User: How can a nanobody grip a mostly helical surface where acidic side chains sit right beside aromatic ones? The target is the XisI protein from Armatimonas sp.

Target: MDSVKEIIKQILSEYVEFFGIQPNMEIEAIFDDEKGHYELLQHGWIGNRRVHGVFLHLDVKGEKIWIQHDGTSDGIATDLMEAGISPKQIILAFRSPSEREGGIFAVA

Starting nanobody: QVQLVESGGGLVRPGGSLRLSCAASGSTLRIRLGGWYRQAPGKQRELVARIMFSGMTGYADSVKGRFTISRDNAKNAVYLQMNSLKPEDTAVYYCNAYFLGSGLQEYWGQGTQVTVSS

A model of the two together, with the target as the first chain:
Amino acid sequence: MDSVKEIIKQILSEYVEFFGIQPNMEIEAIFDDEKGHYELLQHGWIGNRRVHGVFLHLDVKGEKIWIQHDGTSDGIATDLMEAGISPKQIILAFRSPSEREGGIFAVA
Amino acid sequence: QVQLVESGGGLVRPGGSLRLSCAASGSTLRIRLGGWYRQAPGKQRELVARIMFSGMTGYADSVKGRFTISRDNAKNAVYLQMNSLKPEDTAVYYCNAYFLGSGLQEYWGQGTQVTVSS
């Protein structure tokens, strides 16, 4: 198993490859290994309407992964666990701290 | 050493069906993002379909509704069911995959010929 950061970069790059042929819409990876930030930005146009936003935003703090934003329909945590990441290493940071209690993921 | 092996190509009449298979061999590494591309003579290789490990799928507009990509993770395989085949589907079809733990390295099969002709 590669490091947590390498696993995240592979999984996010797979999403870039999955979506990457849309002519009016792009998904762009922004990885900062030093600070542990991993983002996919979506940007483009639907007709006259500007689309710009975060599709995925994961932060690595030590051995833990904070999912700050998750635009996937099936949940990015599923991909992480399949790649061998323990649910105890994953924080659903897009939920309030009280909403994180009682599940299989870490609170902090 | 991981190899992708395609099978299921052949000659079929318009309106017919074929099922392509792509299996990984030579390793216990699991297919993550899988897909099918095709290349007709004199044309550039184009995406046909892709499937995420989670099962999320995407298709080229030209095949949407006629082709179905699927996967069997226990067999480490990806499939393409091709229905309502047209002469313009004639091409060499290539399997493509990323594997768990291989980073950003992309693997390709050697291709299988699909010919749709009267």

Advisor: It has to satisfy carboxylates, which are costly to strip of water, while covering the nonpolar rings. All structures and binding effects here come from computer prediction, not from experiment. Numbering is sequential along each chain, with no antibody scheme, and each step is compared with the running best.

User: Which way does affinity move with F99L/L100R?

Advisor: Downward, in the prediction. In CDR3, Arg100 trades leucine's contact with target Ala83 for a salt bridge to target Glu82, while binder positions 99 and 101 lose their backbone hydrogen bonds to target Gln10. The new charge pair apparently cannot compensate.

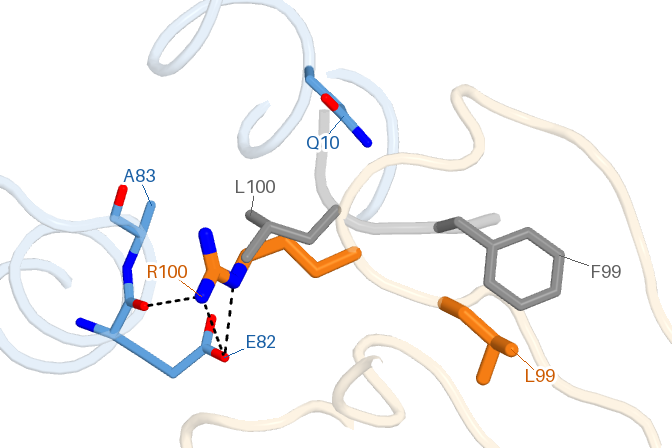
F99L/L100R near target Gln10, Glu82 and Ala83, with old side chains gray, new ones orange and target residues blue. Only one of the repeated predictions is pictured each time, with dashes for its possible hydrogen bonds; a bond that most other predictions lack is treated as absent in the text.

User: Does R32Y tighten or loosen the modelled complex?

Advisor: It loosens it. Arg32 in CDR1 forms salt bridges with target Glu14, Asp79 and Glu82. With tyrosine, no reliable pose emerges; perhaps a rigid ring fits poorly there.

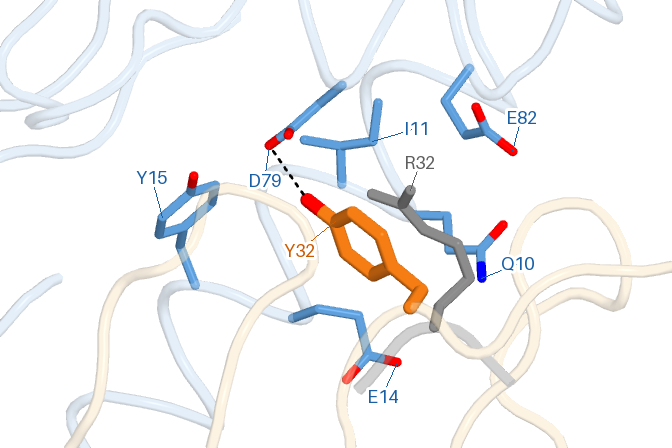
R32Y with target Glu14, Asp79 and Glu82.

User: Is M52F/Y98H a help, a hindrance or neither?

Advisor: A large predicted hindrance. Binder Met52 lies against target Glu14, Tyr15 and Phe18, and binder Tyr98 hydrogen-bonds to target Glu17. The variant cannot be placed with confidence, and neither substitution can be blamed alone.

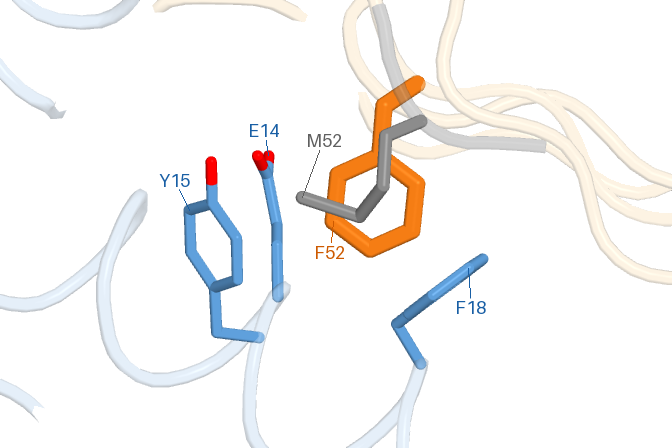
M52F beside target Glu14, Tyr15 and Phe18.

User: Does T57S/L104F improve binding?

Advisor: Yes, as modelled, and it becomes the running best. In CDR3, Phe104 keeps leucine's contact with target Ser13 and adds Glu14, although binder Gly103 loses its backbone bond to target Gln10. Binder position 57 only grazes target Phe18 either way. The broader ring may help, but the substitutions are not separated.

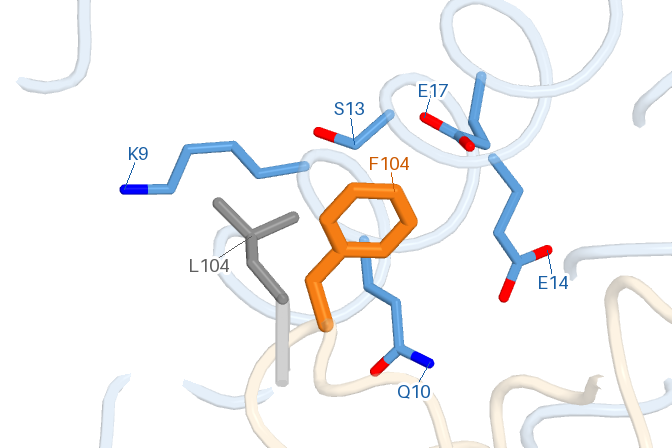
L104F near target Ser13 and Glu14.

User: What happens to binding with R32T?

Advisor: Predicted binding improves, so Thr32 is carried forward. Arginine's salt bridges give way to a hydrogen bond with target Glu14. The binder's Leu33 backbone also bonds to Glu14, while its Phe53 and Ser54 gain contact with target Ala83 and Thr78, respectively. A small polar residue may let the loops settle closer than arginine or tyrosine allows.

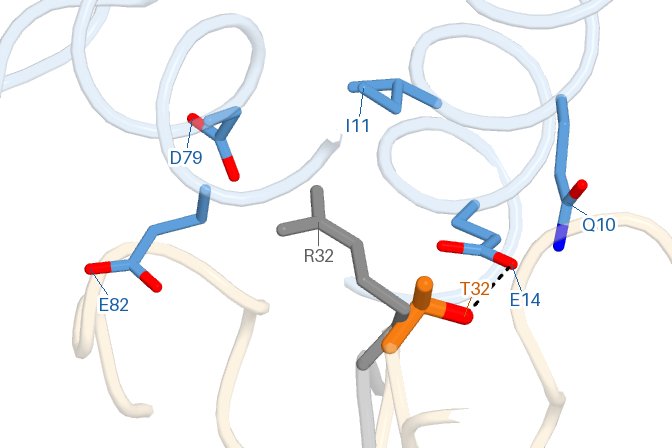
R32T with target Gln10, Glu14, Asp79 and Glu82.

User: Which direction does F53I take affinity?

Advisor: Upward, by the model, giving a new running best. In CDR2, Ile53 retains the ring's contacts with target Glu82 and Ala83 and adds Asp79, though binder Ser54 loses a backbone bond to Asp79. A compact, branched hydrocarbon seems to fit this helix better.

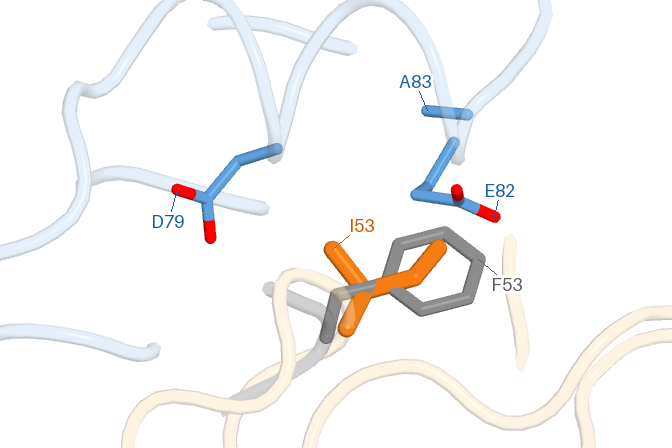
F53I against target Asp79, Glu82 and Ala83.

User: Is the computed complex tighter or looser with S54N/M56F?

Advisor: Much looser. Binder Asn54 keeps serine's contacts with target Thr78 and Asp79. Binder Phe56 still meets target Phe18 and Phe19, but loses methionine's contact with Tyr15 and a backbone bond to Asp74. That suggests the stiff ring is at fault, without isolating it.

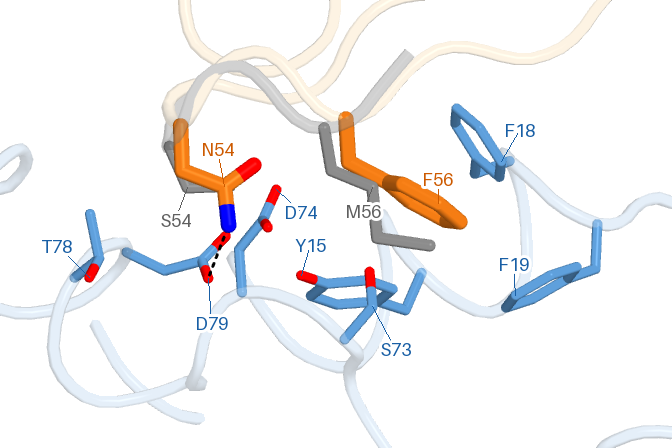
S54N/M56F among target Tyr15, Phe18, Phe19, Asp74 and Asp79.

User: What is your verdict on R30H?

Advisor: A hindrance, the model says. Arg30 in CDR1 forms a salt bridge with target Glu82 and hydrogen-bonds to its backbone. Histidine, shorter and mostly uncharged, makes no lasting contact. Binder Arg50 also loses its bond to the target Phe18 backbone, while gaining contact with Glu17.

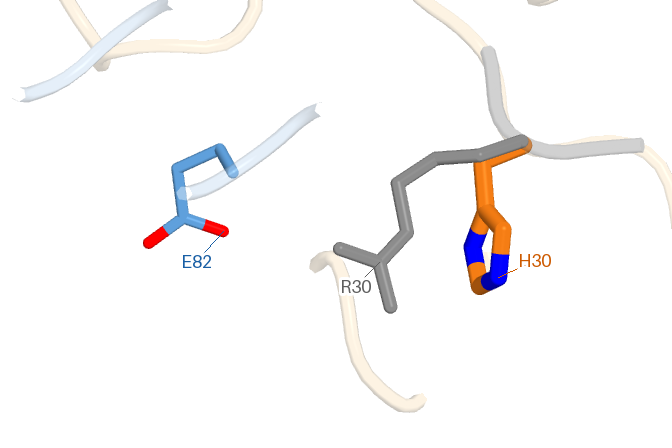
R30H beside target Glu82.

User: Does S57G make binding better?

Advisor: No, predicted binding is far worse. Both residues merely brush the target, which explains little. Binder Arg50 again loses its bond to the target Phe18 backbone, so glycine may leave CDR2 too flexible.

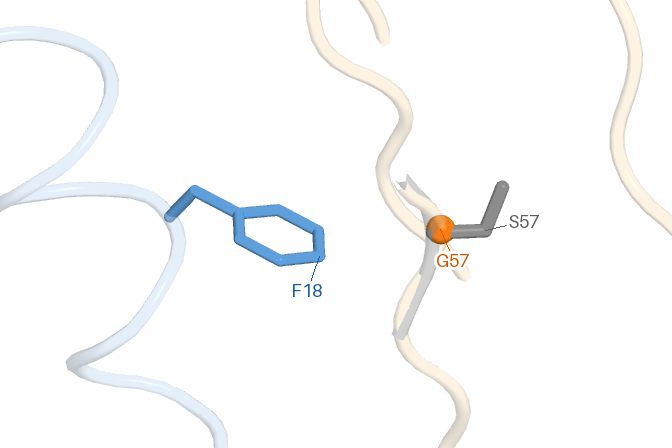
S57G near target Phe18, with the old binder laid onto the new pose.

User: How does binding respond to G101Y?

Advisor: It is expected to deteriorate. Binder Tyr101 preserves the backbone bond to target Gln10 and adds contact with Ile7, so the contacts do not explain the decline. CDR3 may need glycine's conformational freedom.

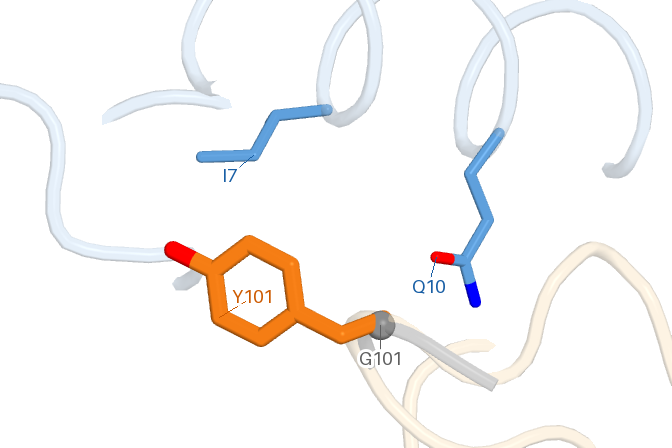
G101Y with target Ile7 and Gln10.

User: Where does affinity go with I53S?

Advisor: Sharply downward, in the prediction. Binder Ser53 hydrogen-bonds to target Asp79 but gives up isoleucine's packing along that helix. Binder Thr32 and Leu33 also lose bonds to target Gln10 and Glu14, respectively. Nonpolar bulk seems to matter here, despite the surrounding acids.

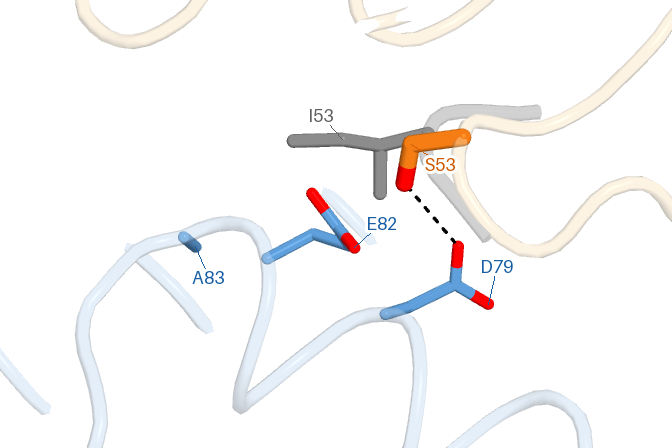
I53S beside target Asp79, Glu82 and Ala83.

User: Does Y98K tighten or loosen the modelled complex?

Advisor: Neither; it is about the same, and Tyr98 stays. The binder's tyrosine by now touches the target only lightly, whereas lysine rests against target Glu14 and forms a salt bridge with Glu17. The cost of shedding water may cancel that attraction.

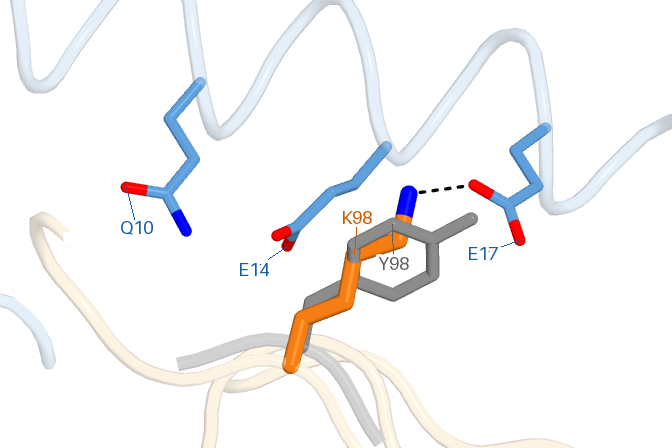
Y98K near target Gln10, Glu14 and Glu17.

User: Would G101P/F104I help or hinder?

Advisor: It is predicted to hinder. Binder Pro101, lacking an amide hydrogen, loses the backbone bond to target Gln10, though binder Gly103 regains one. Ile104 gives up the ring's contacts with target Gln10 and Ser13, and binder Arg30 loses its salt bridge. Either substitution could be responsible.

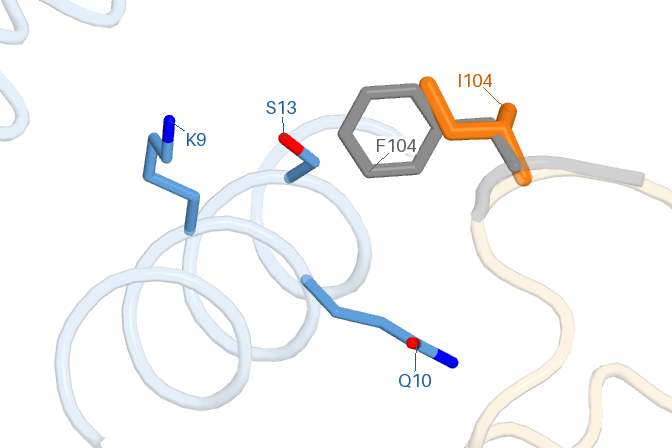
F104I near target Lys9, Gln10 and Ser13.

User: Does S54G/F104L improve binding?

Advisor: Yes, computed binding improves, and this becomes the running best. Binder Gly54 gives up serine's packing on target Thr78 and Asp79 but bonds to Asp79 through its backbone. The restored Leu104 has no persistent target contact, so the ring is evidently dispensable. Glycine may ease the backbone's approach, though the credit cannot be divided.

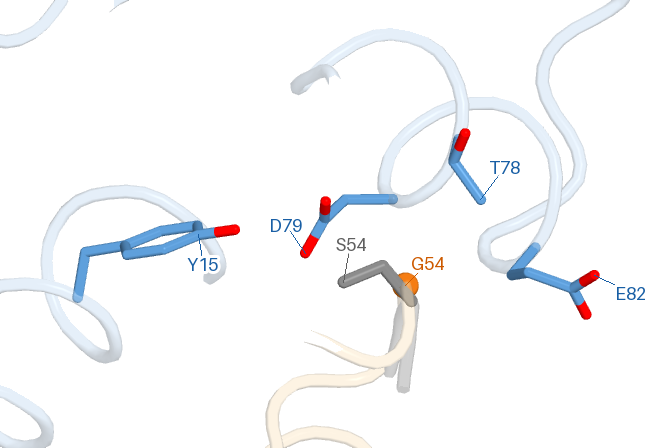
S54G with target Thr78, Asp79 and Glu82.

User: What becomes of binding with L33Y/G55Y?

Advisor: It weakens in the model. Binder Tyr33 covers target Glu14, Glu17 and Phe18 as leucine does, but loses the backbone bond to Glu14. Binder Tyr55 adds contact with target Thr78 and a hydrogen bond to Glu82. The added bulk may disturb the fit at either position.

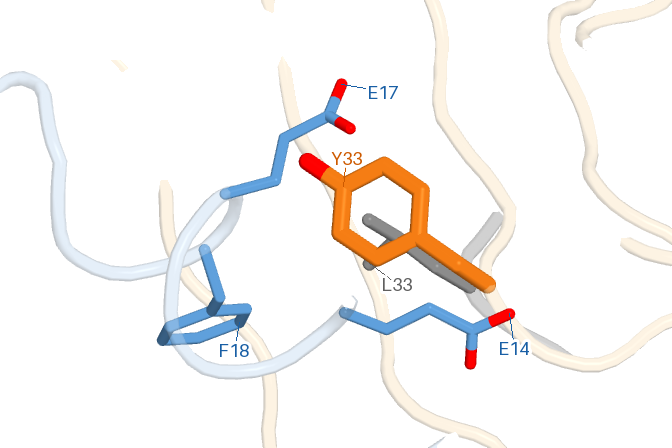
L33Y against target Glu14, Glu17 and Phe18.

User: Which way does T32R/I53N move affinity?

Advisor: Far downward, as predicted. The pair replaces binder Thr32, bonded to target Gln10 and Glu14, and binder Ile53, nestled against target Asp79, Glu82 and Ala83. No trustworthy pose results, which fits the earlier preferences at both positions.

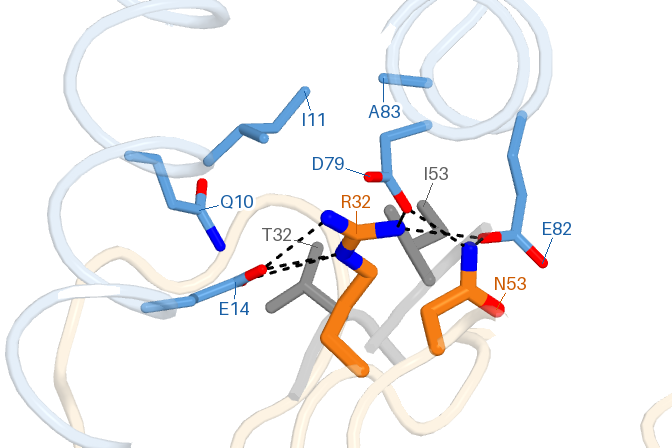
T32R/I53N with target Gln10, Glu14, Asp79, Glu82 and Ala83.

User: Does M52K make the computed complex tighter or looser?

Advisor: Far looser. Binder Lys52 still meets target Tyr15 and Phe18, adding a salt bridge to Asp79 and a bond to the Ile11 backbone. However, methionine's contact with target Glu14 disappears, as does the bond from binder Leu33's backbone to that residue. Burying a charge beside the rings probably costs more than it returns.

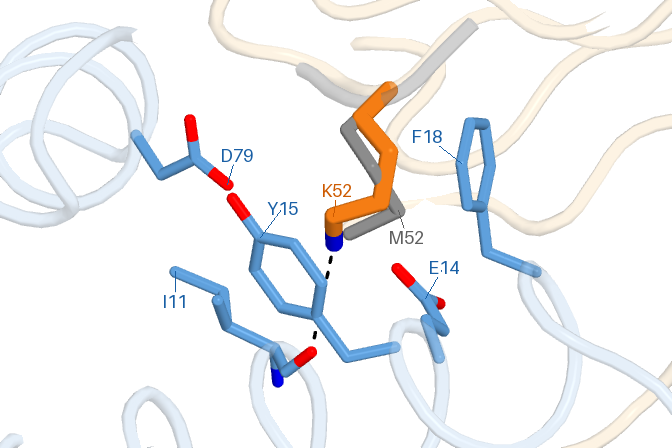
M52K among target Ile11, Glu14, Tyr15, Phe18 and Asp79.

User: Which design comes out best overall?

Advisor: The one carrying R32T/F53I/S54G/T57S. Its predicted binding is far better than the starting design's, with a confidently modelled interface.

Final nanobody: QVQLVESGGGLVRPGGSLRLSCAASGSTLRITLGGWYRQAPGKQRELVARIMIGGMSGYADSVKGRFTISRDNAKNAVYLQMNSLKPEDTAVYYCNAYFLGSGLQEYWGQGTQVTVSS

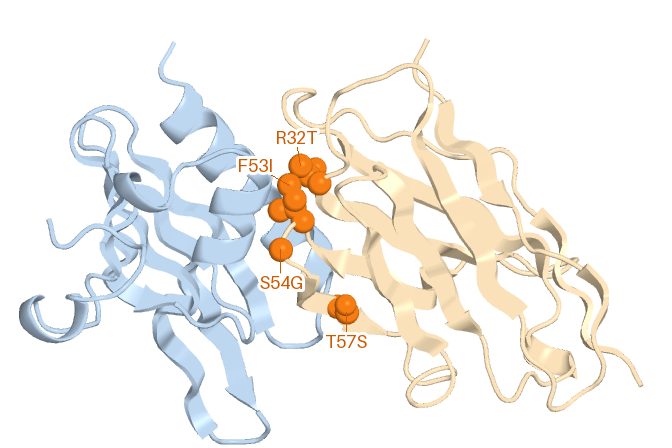
The whole final complex, with the target pale blue, the binder pale orange and side chains that differ from the start as orange spheres.

User: What does this target want from a binder?

Advisor: The predictions favor nonpolar, nonaromatic side chains over the target's rings: binder Leu33 on Phe18, Met52 on Tyr15 and Phe18, and Met56 reaching Phe19 as well. They favor branched Ile53 against the helix bearing target Asp79 and Ala83, small polar Thr32 for target Gln10 and Glu14, and long, charged Arg30 for target Glu82.

Backbone bonds complete the modelled interface, from binder Gly54 to target Asp79, Leu33 to target Glu14, and Phe99 and Gly101 to target Gln10. The predictions argue against tyrosine at binder positions 32 and 101, lysine at 52, serine at 53 and glycine at 57. Acidic as the site is, they favor a close fit over extra salt bridges.